The target is the bleomycin resistance protein from Acinetobacter.

Target sequence: MLINLIVLKVENIERSKNFYRQFGLEFQTEQHGNGPQHYSCMMNGLVFEIYPAATDLNNLTQNIRLGFHVENLVELLKNMIDIEKIILQPQLTSFGFRAVIMNHDRHIIELTERSK

Starting nanobody binder, numbered sequentially along its chain: DVQLVESGGGLVQAGGSLRVSCAASGRTSSILNMGWFRQAPGKEREFVAAIILEYDFTYYADSVKGRFTISRDSAKNTVYLQMNSLKPEDTAVYYCAAEVEINNLLYLDESAYDYWGQGTQVTVSS

The two are predicted to dock like this:
């Protein structure tokens, strides 16, 4: 069994798309029927989507933690925008070389450097 | 409410070694990371080394890699900078810094650090 869909509802889809593009994700603009315009990214059978919360802030995705494997973690963090906090500075742990950040949407993002 | 006191600075000949120390007091259990920065006359303060206290992971500026070692004694709340193979260009005031408040800045950015010591002078003669 595999997760096949994640939807994040955010206040500003352009800002959040640009945040996640920093990890190398490529988004396409989509709209289904009468639904809102949103961004979609296909990742190995997983659809990762960014939707507007419209005017109802109660629809914002909160209390989420997402993990990504990345290349060159320290270099990525040096150039990354829209970090609200670095919760864990990049360091070697039992789970690998990783950092934990909070972005502008208050999503917790765990970044683990891909080993070779 | 963290106080940092550096010690161990002095005059040393090129090629020599020196160890500077930083003793922390106050709310030391709140310290997340510690760093060493230095400022030469007429220059901007620059990153030297940092230790991420959760797993004692260490970082170094390229100019000091292989020559300097940051370490700590958690029982004494003290961080050390062992400086070997010293060069005249290492002459500076060395500052200890502590990060207590989580922020959005990487460990090499001096603005990431909330508390600073008074500095200790290191002079390397040619």

Every structure and binding outcome here comes from computation, and none from experiment.

## Mutant 1

Problem: In the binder's CDR3 loop, the L105 backbone hydrogen-bonds to target Q89, while L106 rests against target L77, K78 and P90. True or false: L105->H with L106->F would cost predicted binding.

Solution: True, much is lost, and no reliable bound arrangement emerges. A ring may be too bulky at 106, though either replacement could be responsible.

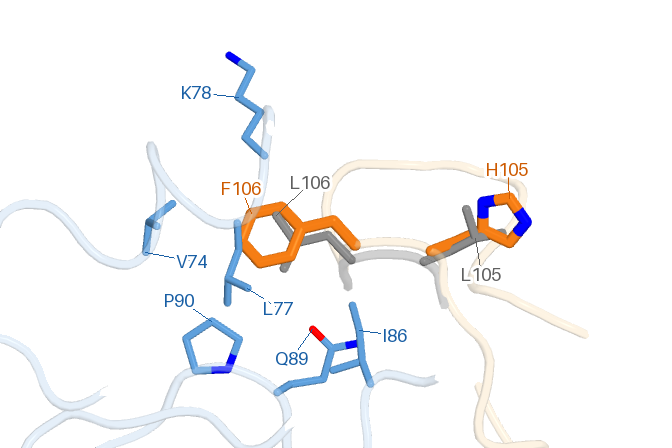
L105->H and L106->F, with old side chains gray, new ones orange, and target residues, including L77, K78, Q89 and P90, blue. Only one of the repeated predictions is pictured each time, with dashes for its possible hydrogen bonds; only those that persist from model to model count as bonds in the text.

## Mutant 2

Problem: In CDR2, binder E54 grazes target L88 and Q91, and binder F57 lies against target Q91, L92 and F97. Good or bad for binding: E54->K with F57->Y?

Solution: Very bad, by prediction. The binder cannot be placed with confidence, and the effects of the charge reversal and the added hydroxyl cannot be separated here.

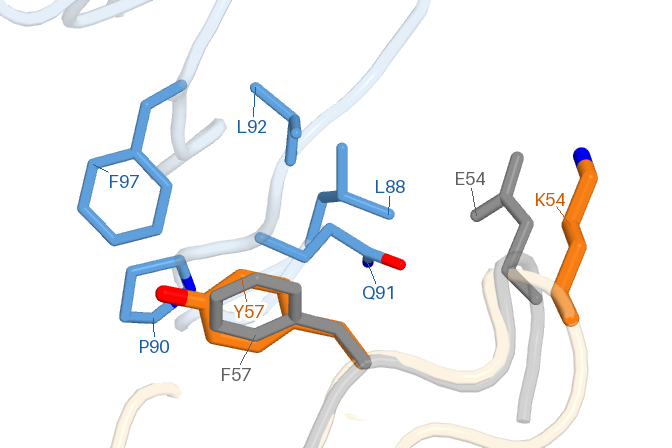
E54->K and F57->Y overlaid on the earlier pose, near target L88, Q91, L92 and F97.

## Mutant 3

Problem: Binder I102, in CDR3, touches target K85. Characterise the binding outcome of I102->V.

Solution: Predicted binding is impaired, so the starting design stays. The pose becomes uncertain, perhaps because valine, one carbon smaller, covers less of the lysine's hydrocarbon stem.

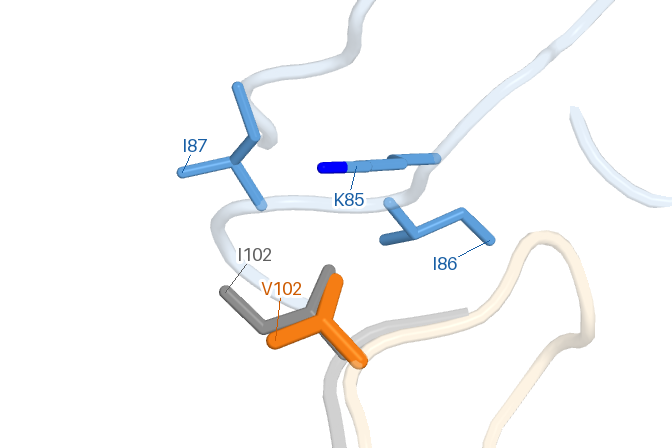
I102->V beside target K85, I86 and I87.

## Mutant 4

Problem: Binder Y107, in CDR3, sits against target P90 and hydrogen-bonds through its backbone to target Q89. Comment on whether Y107->F favours or disfavours binding.

Solution: It favours predicted binding, giving the best design so far. F107 keeps both interactions and also packs against Q89. The site probably suits a ring with no hydroxyl, a group that is costly to bury unpaired.

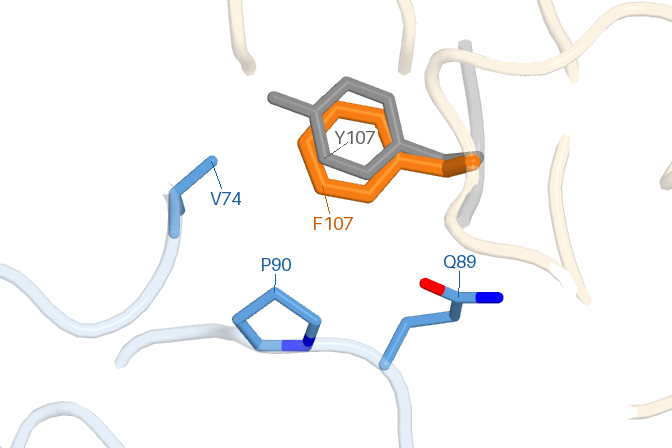
Y107->F beside target V74, Q89 and P90.

## Mutant 5

Problem: Binder E54 makes only glancing contact with target L88 and Q91. True or false: E54->T would cost some binding.

Solution: False; predicted binding improves, and T54 is carried forward with F107. Threonine settles against target L88, plausibly because a short, uncharged side chain is a better neighbour for leucine than a carboxylate is.

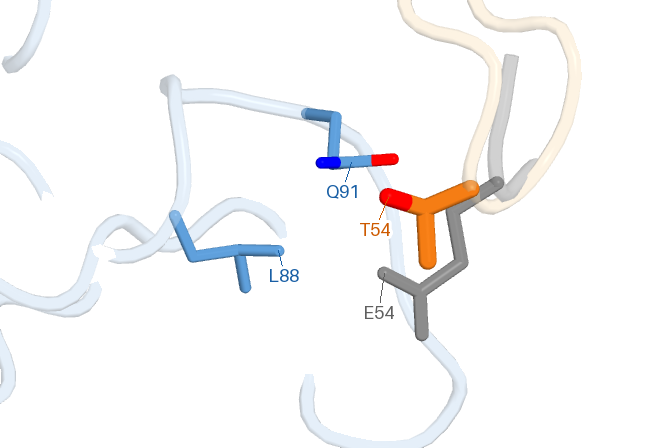
E54->T beside target L88 and Q91.

## Mutant 6

Problem: Binder N103, in CDR3, shares a backbone-to-backbone hydrogen bond with I86 on a target strand. Good or bad for binding: N103->V?

Solution: Bad, with a large predicted loss and no dependable pose. Valine has the same backbone groups, so the contact alone does not explain this. Asparagine may support the loop shape that presents them.

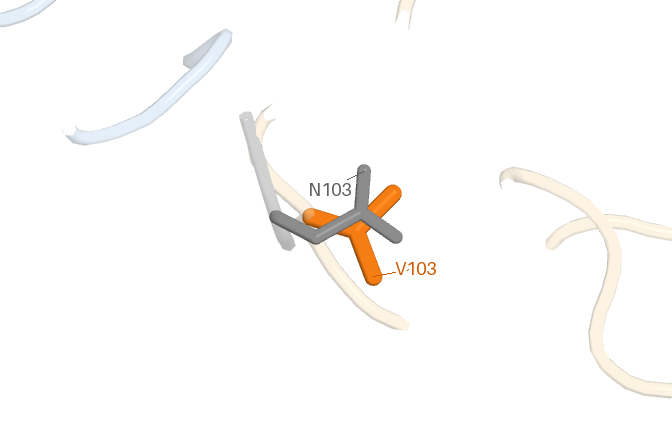
N103->V, with no target residue near enough to draw.

## Mutant 7

Problem: Binder F107 touches target Q89 and P90, with a backbone hydrogen bond to Q89. Characterise the outcome of F107->Y, now that T54 is present.

Solution: Predicted binding is severely impaired, and the binder's placement is unresolved. The hydroxyl again seems unwelcome, although the starting design holds a pose with it, so the surrounding sequence may matter too.

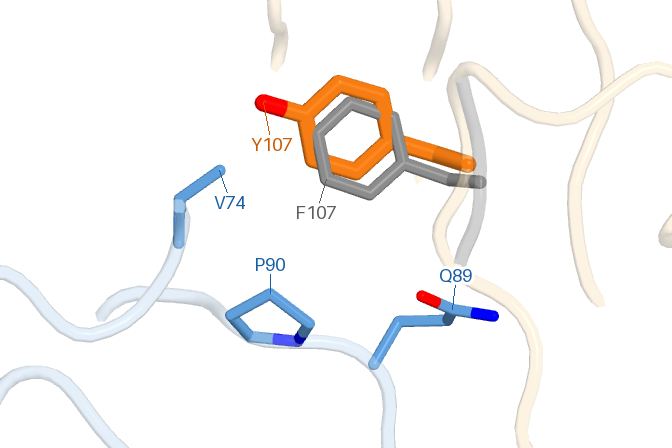
F107->Y overlaid on the earlier pose, near target V74, Q89 and P90.

## Mutant 8

Problem: Binder F57 meets target Q91, L92 and F97, while binder F107 meets target Q89 and P90. Does F57->K with F107->L favour or disfavour binding?

Solution: It strongly disfavours predicted binding, leaving no trustworthy pose. Losing both aromatic rings and bringing a charge to a largely nonpolar patch could each contribute.

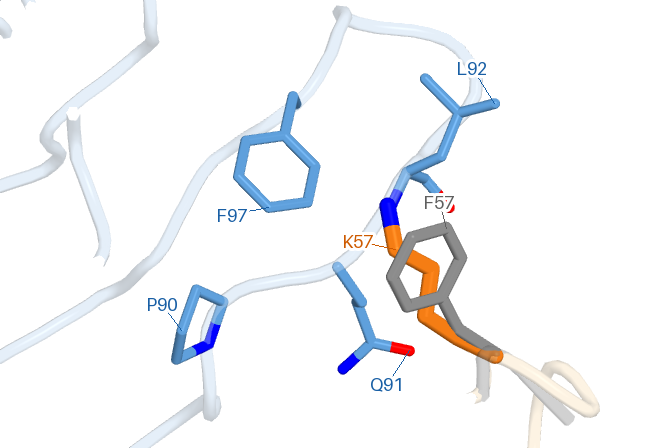
F57->K overlaid on the earlier pose, near target P90, Q91, L92 and F97.

## Mutant 9

Problem: Binder I52, in CDR2, lies against target Q89 and Q91. True or false: I52->H would cost some binding.

Solution: True, predicted binding is lost, and I52 stays. Histidine reaches the same two glutamines, so the contacts offer no explanation. Its flat, polar ring may fit them less snugly.

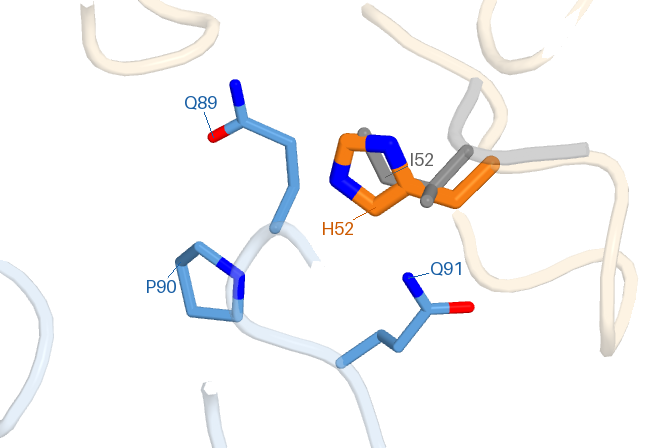
I52->H beside target Q89, P90 and Q91.

## Mutant 10

Problem: Binder Y55, in CDR2, touches target Q91 and T93. Good or bad for binding: Y55->F?

Solution: Neither, by prediction, so Y55 remains. Phenylalanine keeps the T93 contact and gives up Q91, suggesting that the hydroxyl and the Q91 contact add little here.

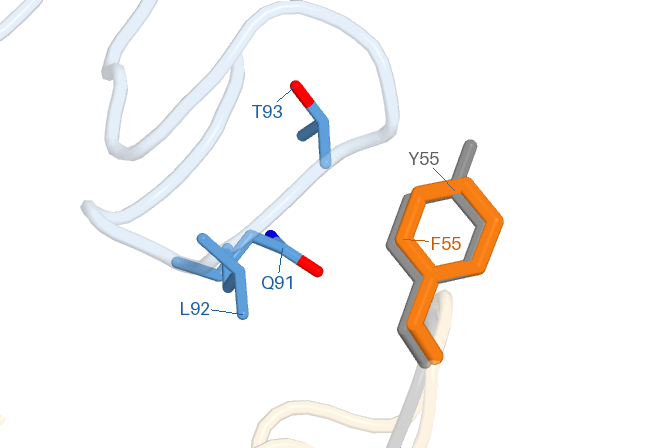
Y55->F beside target Q91, L92 and T93.

## Mutant 11

Problem: Binder L105 engages target Q89 through a backbone hydrogen bond. Characterise the binding outcome of L105->M.

Solution: Predicted binding is improved, and M105 joins the best design so far. The same bond persists, leaving the gain unexplained by contacts. Flexible, unbranched methionine may settle more easily at the interface.

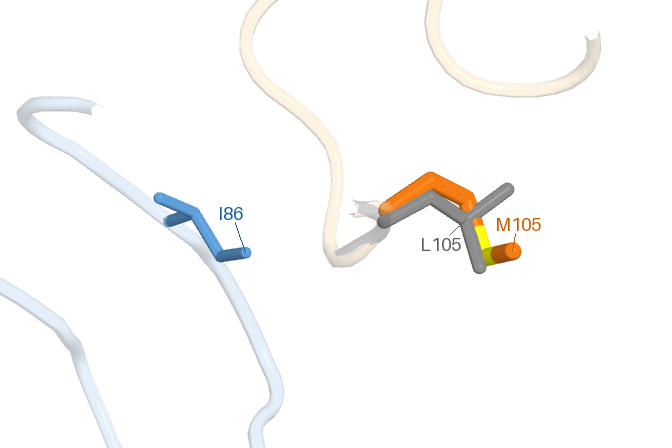
L105->M beside target I86.

## Mutant 12

Problem: Binder M105 now makes that backbone bond to target Q89. Comment on whether M105->S favours or disfavours binding.

Solution: It disfavours predicted binding. The bond survives, but binder Y59 loses contact with target V74, and binder N104 loses its hydrogen bond to the backbone of target I83. A larger nonpolar side chain at 105 may help seat the rest of the interface.

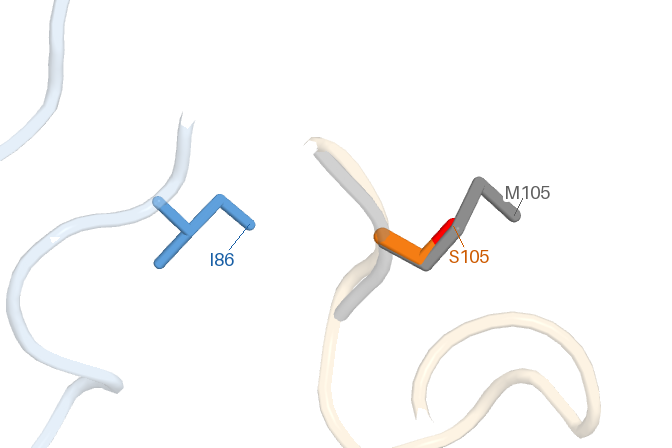
M105->S beside target I86.

## Mutant 13

Problem: Binder L106 nestles among target L77, K78, I86 and P90, and binder F107 contacts target Q89 and P90. True or false: L106->P with F107->Y would cost some binding.

Solution: True; the predicted loss is large, and no clear pose remains. Proline may distort the loop and strip away leucine's packing, but F107->Y is damaging alone, so proline's share is unknown.

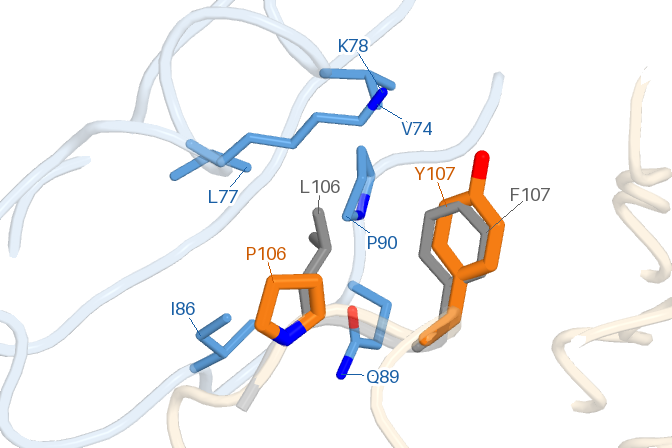
L106->P and F107->Y overlaid on the earlier pose, near target L77, K78, I86, Q89 and P90.

## Mutant 14

Problem: Binder N33, in CDR1, just brushes target Q89, and binder F57 rests on target Q91, L92 and F97. Good or bad for binding: N33->M with F57->Y?

Solution: Good, by prediction, and both are kept. M33 packs against Q89 and Y57 retains all of phenylalanine's partners, while binder F107 stops packing against Q89. Methionine's longer reach may help, though neither replacement is tested alone. Since Y57 is acceptable here, suspicion in mutant 2 shifts toward K54.

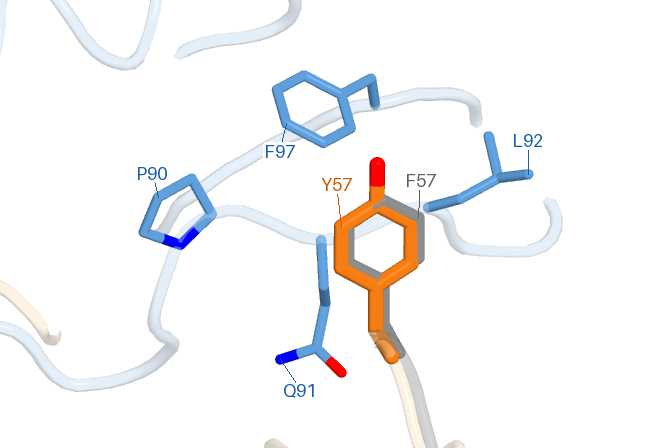
F57->Y beside target P90, Q91, L92 and F97.

## Mutant 15

Problem: Binder E99, in CDR3, scarcely reaches target Q89. Characterise the binding outcome of E99->Q.

Solution: Predicted binding is essentially unchanged, and E99 stays. Glutamine makes no consistent target contact, so the charge at this peripheral position probably matters little.

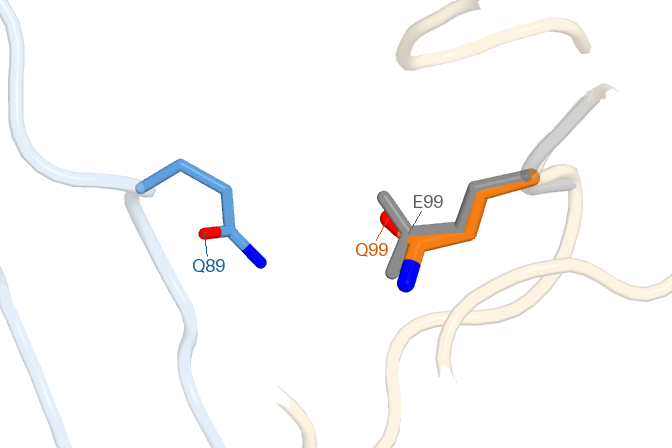
E99->Q beside target Q89.

## Mutant 16

Problem: In the best design so far, F107 lies against target V74 and P90, its backbone still bonded to target Q89. Does F107->Y favour or disfavour binding in this setting?

Solution: It strongly disfavours predicted binding. Y107 keeps the bond and the P90 contact but loses V74. Binder Y59 also parts from V74, and binder Y55 from target T93. The hydroxyl may sit poorly beside nonpolar V74 and nudge the binder out of place.

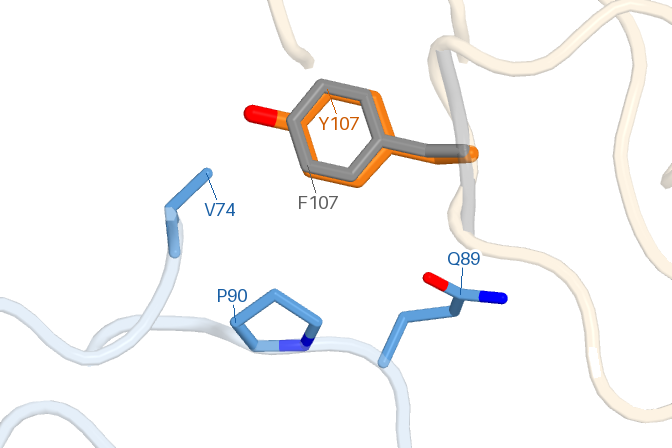
F107->Y beside target V74, Q89 and P90.

## Mutant 17

Problem: Binder Y59, in CDR2, touches target V74 and P90 and hydrogen-bonds to the P90 backbone. Binder L106 contacts target L77, K78, I86 and P90. True or false: Y59->K with L106->S would cost some binding.

Solution: True, predicted binding falls sharply, and the binder has no settled position. Both replacements put polar groups against a mostly nonpolar surface, and either could account for the loss.

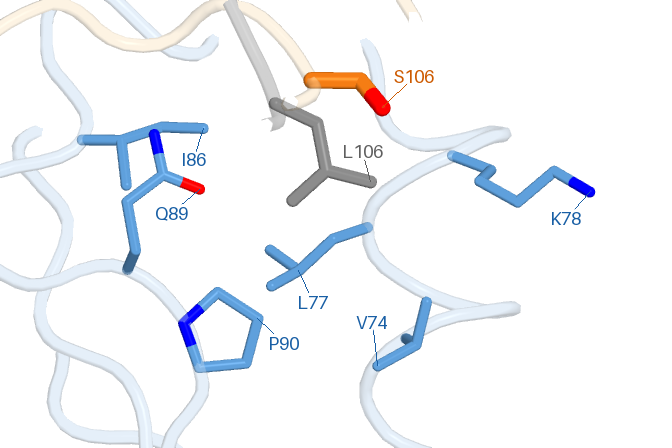
L106->S overlaid on the earlier pose, near target L77, K78, I86 and P90.

## What this target wants

The overall best design carries N33->M, E54->T, F57->Y, L105->M and Y107->F. Its interface is confidently modelled, and its predicted binding is far better than that of the starting design.

Final sequence: DVQLVESGGGLVQAGGSLRVSCAASGRTSSILMMGWFRQAPGKEREFVAAIILTYDYTYYADSVKGRFTISRDSAKNTVYLQMNSLKPEDTAVYYCAAEVEINNMLFLDESAYDYWGQGTQVTVSS

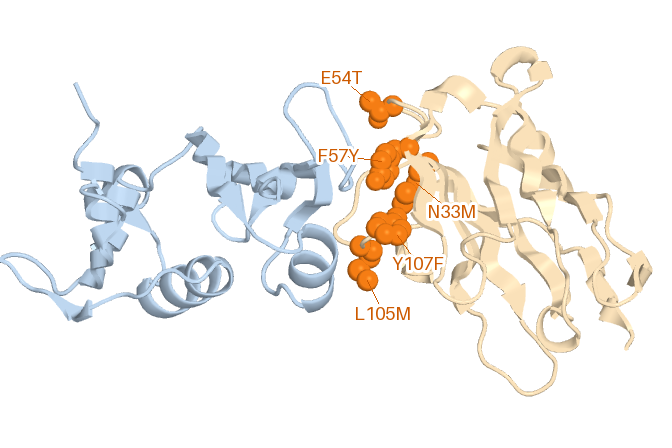
The final complex, with the target pale blue, the binder pale orange and side chains that differ from the start as orange spheres.

The predictions favour a binder that follows the target from I83 to T93, combining hydrogen bonds that involve backbone groups with nonpolar packing. Binder N103 and N104 bond to target I86 and I83, the backbones of binder M105 and F107 to target Q89, and binder Y59 to target P90.

The clearest preference is phenylalanine at binder 107, against target V74 and P90. Single replacements in the binder also favour methionine at 105, threonine at 54, isoleucine at 52 and 102, and asparagine at 103. Paired replacements give less certain support to M33, Y59, L106 and an aromatic ring at 57. Binder 55 accepts tyrosine or phenylalanine, and 99 accepts glutamate or glutamine.

On the binder, the predictions argue against tyrosine at 107, histidine at 52, valine at 102 or 103, and serine at 105. More tentatively, they discourage lysine at 54, 57 or 59, and exchanging L106 for phenylalanine, proline or serine.